# Side-chain edits at the interface between a nanobody and a bacterial ferredoxin-type protein

The surface this nanobody covers consists of a short helix bearing two adjacent methionines, the loops around it, and a neighbouring strand with charged side chains. It belongs to a bacterial 4Fe-4S ferredoxin-type domain-containing protein. All structures and effects on binding described here are computed, and none has been tested experimentally.

Target sequence: MAKGRVTIDREQCKGCSNCISVCPTKILYLDKENMNSWGYYPAAITDMEKCIGCANCAMMCPDICITVERLDKEEGK

Starting nanobody: QVQLVESGGGLVQAGGSLRLSCAASGRTDDILSMGWFRQAPGKERDIVAAIFYIYGITYYADSVKGRFTISRDNAKNTVYLQMNSLKPEDTAVYYCNAIGIDEEHYRTYRSWGQGTQVTVSS

Predicted complex (target, then binder):
């Protein structure tokens, strides 16, 4: 069960891949099939259910395009 | 949220060292990670180093590996960037940055410091 949800602003992403290098569950990749309107291949997520909510990706993004929502509060009632 | 105050910048000759500090205040229990970005004139802001609290891991940009060290003093809610073997290319404004989690919405937020100038002369 996912402990976090990652939202990526595709139009702000320049495809630097910094976020990919720090994801402990390796669920981030560059979407080389769907270019954004600025000509970049933005970051995307493959297996959201594996997200642990650590927010490492958000720190690494120089374009401030990543937000992480923590979902594990429901488990800790 | 958190407030960040940087210090330790200045003018230094190539090959020298500086130590930057970033003191966090406010809702410091929210913090998930802290890091340093830099922006040179005419360039985009870029990540330099980060320390991630959950796993206790660090990250360094390739251009600073082996020369810069990020560290954390948990008792003071402060992170440091030790910069050794400085080069003119390291000249920039250095910004402390934190990722925290908003307890009301359980979403990340980002806080920036005011920036501190580092100038490395040849």
């Amino acid at each position: 069960m996912a402990k976090g949800r990652v939202t990526i602003d595709r139009e702000q992403c320049k495809g630097c891949s910094n976020c990919i290098s720090v994801c402990p569950t390796k669920i981030l990749y560059l979407d080389k099939e769907n270019m954004n309107s600025w000509g970049y291949y933005p970051a995307a997520i493959t297996d959201m259910e594996k997200c642990i909510g650590c927010a490492n990706c958000a720190m690494m993004c120089p374009d401030i395009c990543i937000t992480v929502e923590r979902l594990d509060k429901e488990e800790g009632k | 949220q958190v407030q960040l105050v940087e210090s330790g910048g200045g003018l230094v000759q190539a090959g020298g060292s500086l130590r930057l500090s970033c003191a966090a205040s406010g809702r410091t229990d929210d913090i998930l990670s802290m890091g340093w970005f830099r922006q040179a004139p005419g360039k985009e802001r870029d990540i330099v180093a980060a320390i991630f609290y959950i796993y206790g891991i660090t990250y360094y940009a390739d251009s600073v590996k082996g020369r810069f060290t990020i560290s954390r003093d948990n008792a003071k809610n402060t992170v440091y960037l030790q910069m050794n073997s400085l080069k003119p290319e390291d000249t920039a404004v250095y910004y402390c940055n934190a990722i925290g989690i908003d307890e009301e919405h359980y979403r990340t937020y980002r806080s920036w410091g005011q920036g501190t100038q580092v100038t490395v002369s040849s």

Residues are numbered sequentially along each chain, not by an antibody convention. Edits always refer to the binder, and each design is built from and compared with the running best, initially the starting nanobody.

## 1. F52H/I54L/I101N/Y106F

In CDR2, F52 rests against target V22, N56, M59 and M60, while I54 grazes target C54. In CDR3, I101 touches target R70, and Y106 pairs its backbone with that arginine and contacts target K73. The modelled interface after these edits is plausibly far less stable.

No reliable pose emerges. A polar histidine may suit the methionine patch poorly, but the four edits cannot be separated.

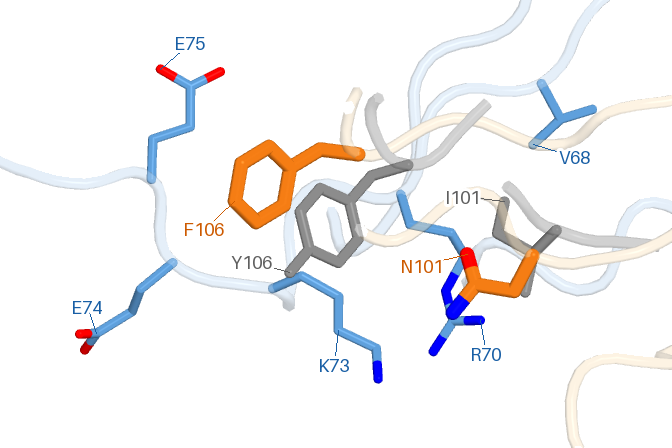
Y106F and I101N near target V68, R70 and K73, with old side chains in gray, new ones in orange and target residues in blue. Throughout, dashed lines are the polar contacts of just the one model drawn; a bond that most other predictions lack is treated as absent in the text.

## 2. T108F/R110H

Both positions lie in CDR3. T108 hydrogen-bonds to the backbone of target V68 through both its main chain and its hydroxyl, and R110 bonds to the backbone of target A58 and C61 while touching I64. The prediction classifies this mutant as strongly affinity-reducing.

The binder cannot be placed with confidence. Both edits remove hydrogen-bonding groups, but the contacts do not establish the cause.

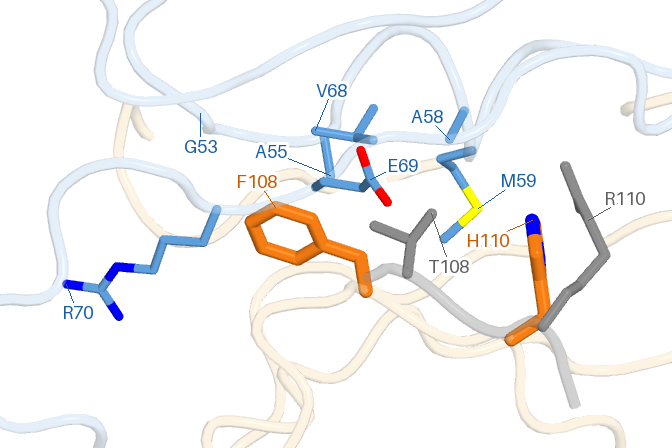
T108F and R110H beside target A58, M59, V68 and R70.

## 3. T58I/I99L

Binder T58, in CDR2, has no lasting contact, whereas I99, in CDR3, lies against target A58 and M59. In this model, the edits appear to leave the binder no better or worse at binding, and are not kept.

I58 stays clear of the target and L99 retains both partners, suggesting that either isomer fits this nonpolar site.

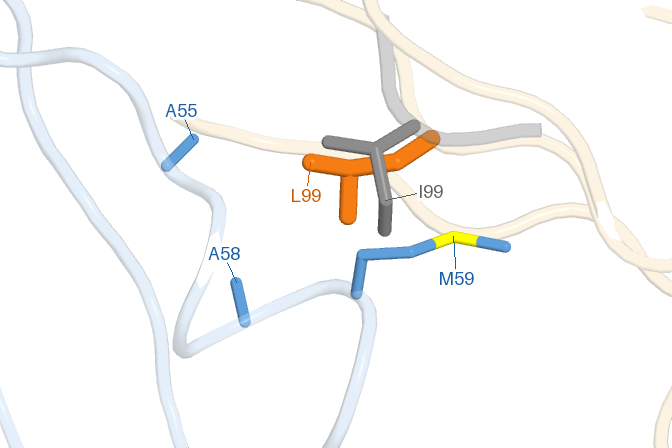
I99L with target A55, A58 and M59.

## 4. L32W/N97L/I99Y/T108N

L32, in CDR1, brushes target C54, A55 and R70. In CDR3, N97 grazes target M59, I99 meets target A58 and M59, and T108 bonds to target V68. The predicted outcome, against the running best, is a large loss.

The complex has no dependable arrangement. Two new aromatic side chains could crowd the helix, although no single edit can be blamed.

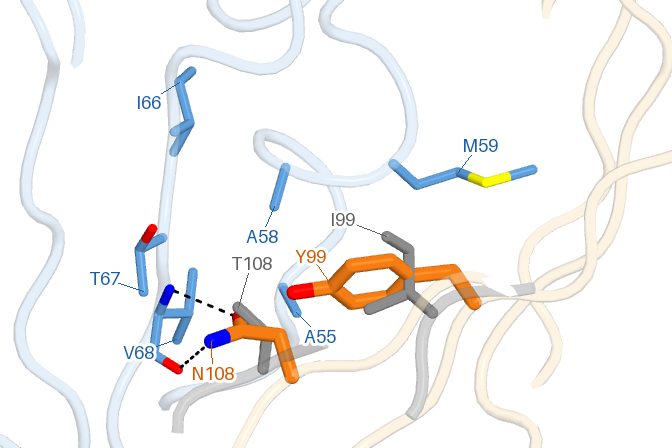
T108N and I99Y near target A55, A58, M59 and V68.

## 5. I54K/Y59F/I101L/R110E

Binder I54 lightly touches target C54, binder Y59 lies on target M60, and I101 meets target R70. R110 donates hydrogen bonds to the target backbone at A58 and C61. Predicted binding is, tentatively, much reduced.

No trustworthy pose results. Glutamate cannot donate those bonds and would probably be repelled by backbone carbonyls, but the other edits may also contribute.

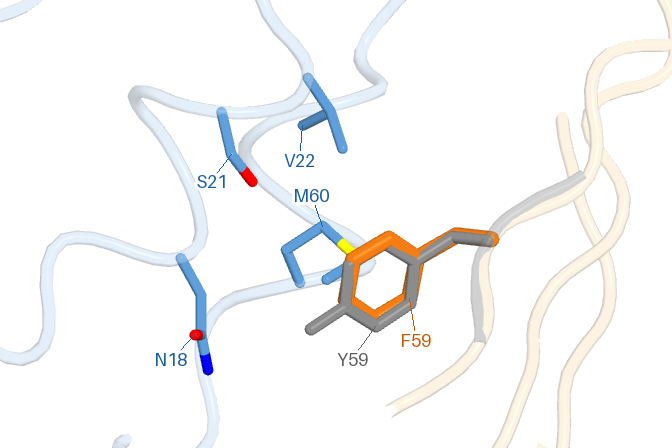
Y59F, overlaid on the earlier design's pose, near target N18, S21, V22 and M60.

## 6. L32N/Y106Q

L32 only skims the target around C54, while Y106 pairs with the backbone of target R70 and touches K73. The modelled interface is plausibly as stable as before, so the running best stands.

N32 now hydrogen-bonds to the backbone of target C54. Q106 preserves the backbone pairing and adds a bond to target R70, and binder R107 forms a salt bridge with target E69. Such polar contacts may only repay the cost of displacing water.

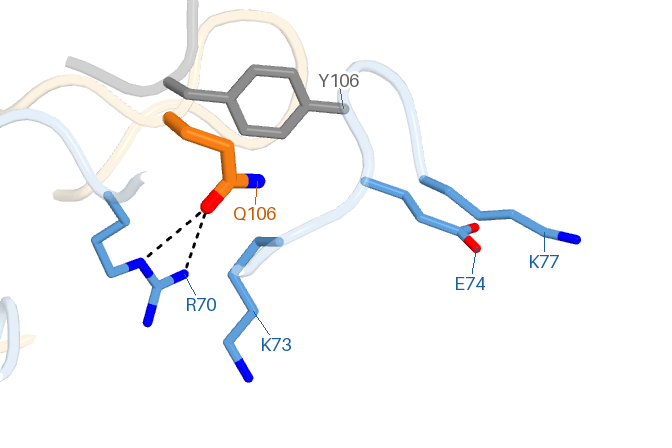
Y106Q among target R70, K73, E74 and K77.

## 7. S33V

S33, in CDR1, sits just within reach of target M59. The mutant is predicted to be affinity-reducing.

Its pose is uncertain, and here a single edit is responsible. Valine might seem a good partner for methionine, but its branched side chain may not fit, or the serine hydroxyl may be needed.

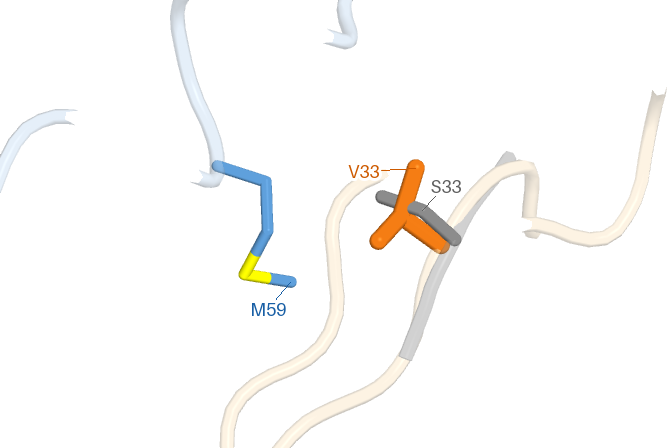
S33V next to target M59.

## 8. M34I/I99M

M34, in CDR1, has marginal contact with target M59, and I99 sits against target A58 and M59. In this model, the pair appears to leave binding neither better nor worse, and is dropped.

Both new residues keep those contacts. Binder S33 gains contact with target M59 as binder A50 loses it, suggesting a reshuffle without net benefit.

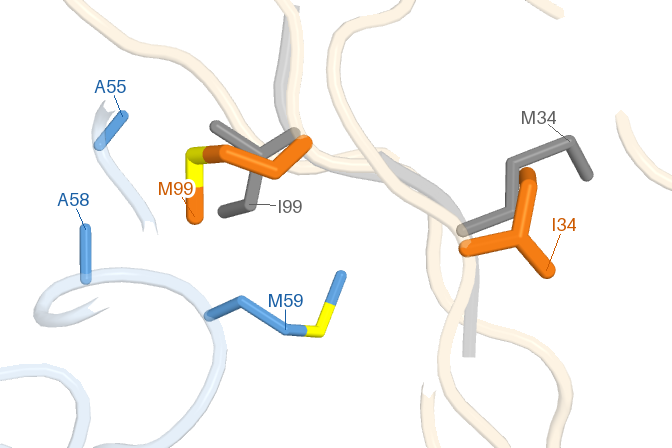
I99M and M34I near target A55, A58 and M59.

## 9. L32N/I99L/Y106Q/T108F

L32 grazes target C54, I99 contacts the target helix, and Y106 and T108 pair with the target strand at R70 and V68. The computed outcome is a gain, and this design becomes the running best.

F108 keeps the backbone pairing and spreads its ring across target A55, V68 and R70, while L99 meets target A55 and M59. N32 and Q106 repeat their bonds from design 6, and binder E103 gains a salt bridge with target R70. The other three edits appeared in neutral designs, so F108 plausibly helps by covering nonpolar surface. It is not isolated, however, and its presence in design 2 suggests that context matters.

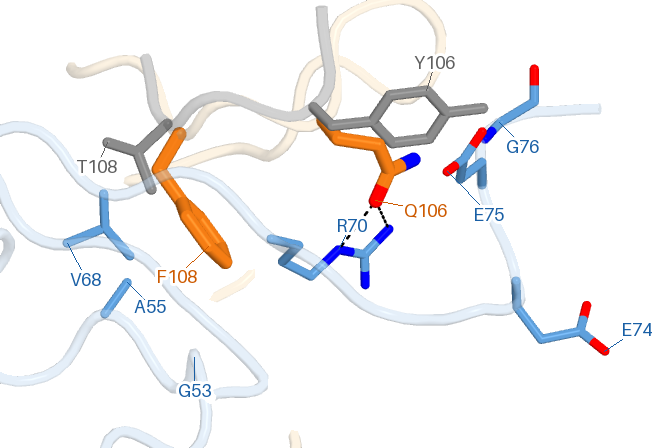
T108F and Y106Q with target A55, V68, R70 and E75.

## 10. A50F/N97W

A50, in CDR2, and N97, in CDR3, both touch target M59 in the running best. Binding is tentatively predicted to fall sharply.

The model finds no convincing pose. Two large rings probably overfill the space that the methionine occupies.

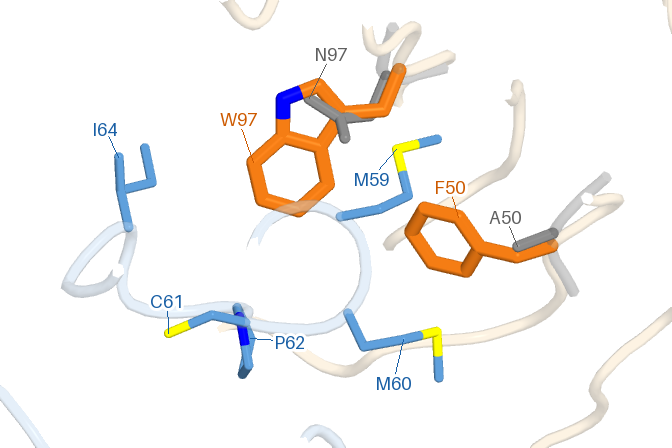
A50F and N97W around target M59, M60 and P62.

## 11. S33R/F52I

S33 now lies against target M59, and F52 covers target N56, M59 and M60. The modelled interface after these edits is plausibly much less stable.

No well-defined complex appears. Arginine may crowd a position where even valine is unfavourable, and isoleucine offers less surface than the ring it replaces. Either could be responsible.

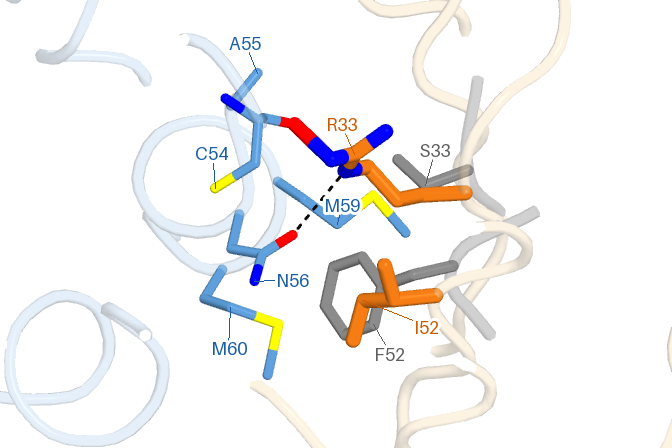
S33R and F52I near target N56, M59 and M60.

## 12. R107K

R107, in CDR3, runs alongside target T67 and E69. The mutant is classed as affinity-neutral in the prediction, and arginine is retained.

Lysine touches the same two residues, so either long, positive side chain seems adequate beside the glutamate.

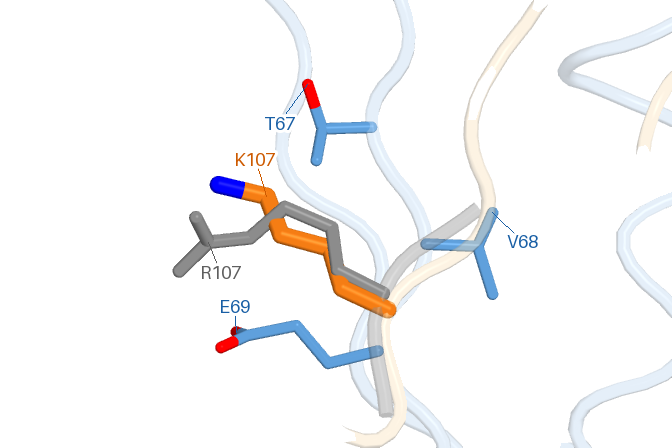
R107K against target T67, V68 and E69.

## 13. G35L/F108M

G35, in CDR1, is only just in contact with target M59, while F108 covers target A55, V68 and R70. In this model, the edits appear to leave the binder far worse at binding.

The pose becomes unreliable. Leucine may intrude into room that glycine leaves for target M59, and flexible methionine may be a poor substitute for a flat ring. Their effects cannot be told apart.

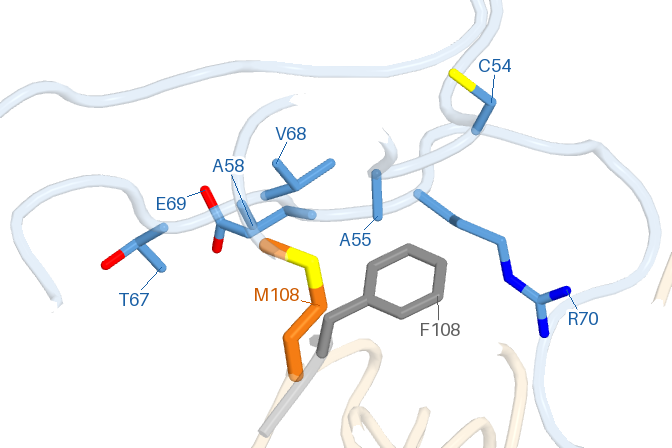
F108M, superposed on the earlier design's pose, near target A55, V68 and R70.

## 14. R110H

R110 bonds to the backbone of target A58 and C61 and leans on I64. Against the running best, the predicted outcome is a gain, and H110 is carried forward.

Histidine loses the bond to target C61, keeps the A58 bond and I64 contact, and also meets target M59. Framework F37 gains contact with that methionine, and framework R45 bonds to the backbone of target P62. A compact donor may let the binder settle closer. The contacts do not explain why F108 and H110 work together here but not in design 2, which lacks N32, L99 and Q106.

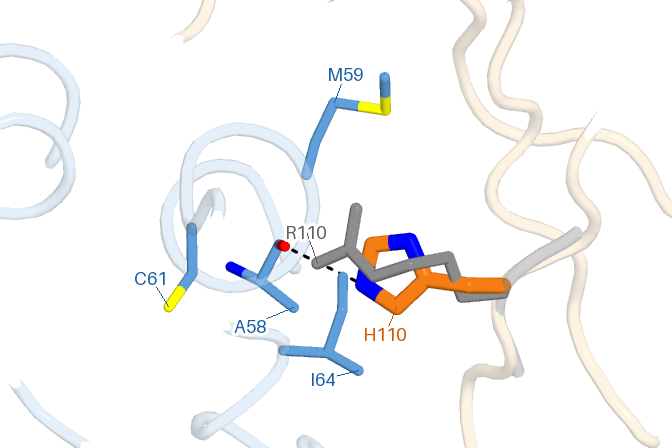
R110H with target A58, M59, C61 and I64.

## 15. D30S

D30, in CDR1, makes no persistent contact with the target. Predicted binding is tentatively unchanged, and the edit is not adopted.

Serine also stays clear, so this position probably contributes little to the interface.

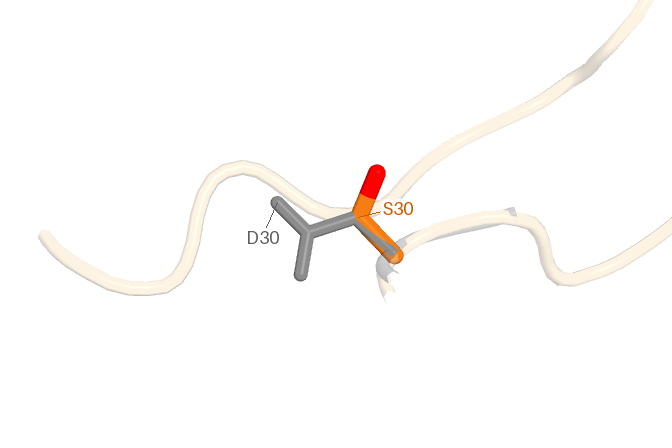
D30S, with no target residue close enough to be drawn.

## 16. G56D/Y59R

In CDR2, binder G56 has no stable contact, and binder Y59 rests on target V22 and M60. The modelled interface is plausibly more stable, and both edits enter the running best.

D56 remains out of contact, while R59 touches the same residues as tyrosine, presumably through its hydrocarbon stem. Binder D46 loses a hydrogen bond to target N18, and H110 loses contact with target M59. These changes do not explain the gain, and neither edit can be credited alone.

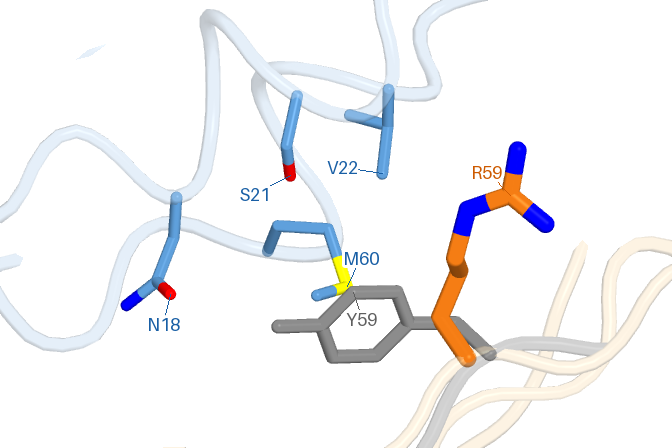
Y59R beside target N18, S21, V22 and M60.

## The best design and what the target favours

The best design overall is design 16, carrying L32N/G56D/Y59R/I99L/Y106Q/T108F/R110H. Its interface is confidently modelled, and it is predicted to bind far better than the starting nanobody.

Final nanobody: QVQLVESGGGLVQAGGSLRLSCAASGRTDDINSMGWFRQAPGKERDIVAAIFYIYDITRYADSVKGRFTISRDNAKNTVYLQMNSLKPEDTAVYYCNALGIDEEHQRFYHSWGQGTQVTVSS

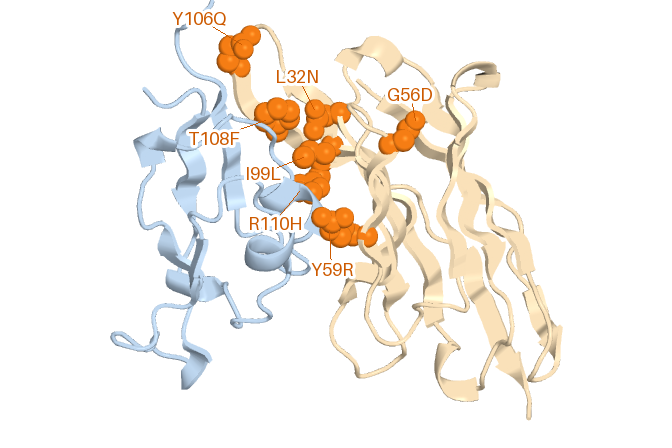
The whole final complex, with the target in pale blue, the binder in pale orange and side chains that differ from the start as orange spheres.

The predictions favour a close-fitting, largely nonpolar cradle for target M59 and M60. Binder F37, I47, F52 and an aliphatic residue at 99 line it, together with S33, N97 and the stem of R59.

Along the target strand, they favour backbone pairing from binder positions 106 and 108, with phenylalanine at 108 over target A55 and V68. In that setting, histidine at 110 is preferred to arginine as a donor to the backbone of target A58. Polar partners complete the edge: N32 for the backbone of target C54, Q106 and E103 for target R70, a positive residue at 107 for target E69, and framework E44 for target K14.

The main thing to avoid appears to be added bulk around target M59, at binder positions 33, 35, 50 and 97, although only S33V is tested alone. Replacing F52, putting tyrosine at 99 or placing a negative charge at 110 also looks risky, on the weaker evidence of combined edits.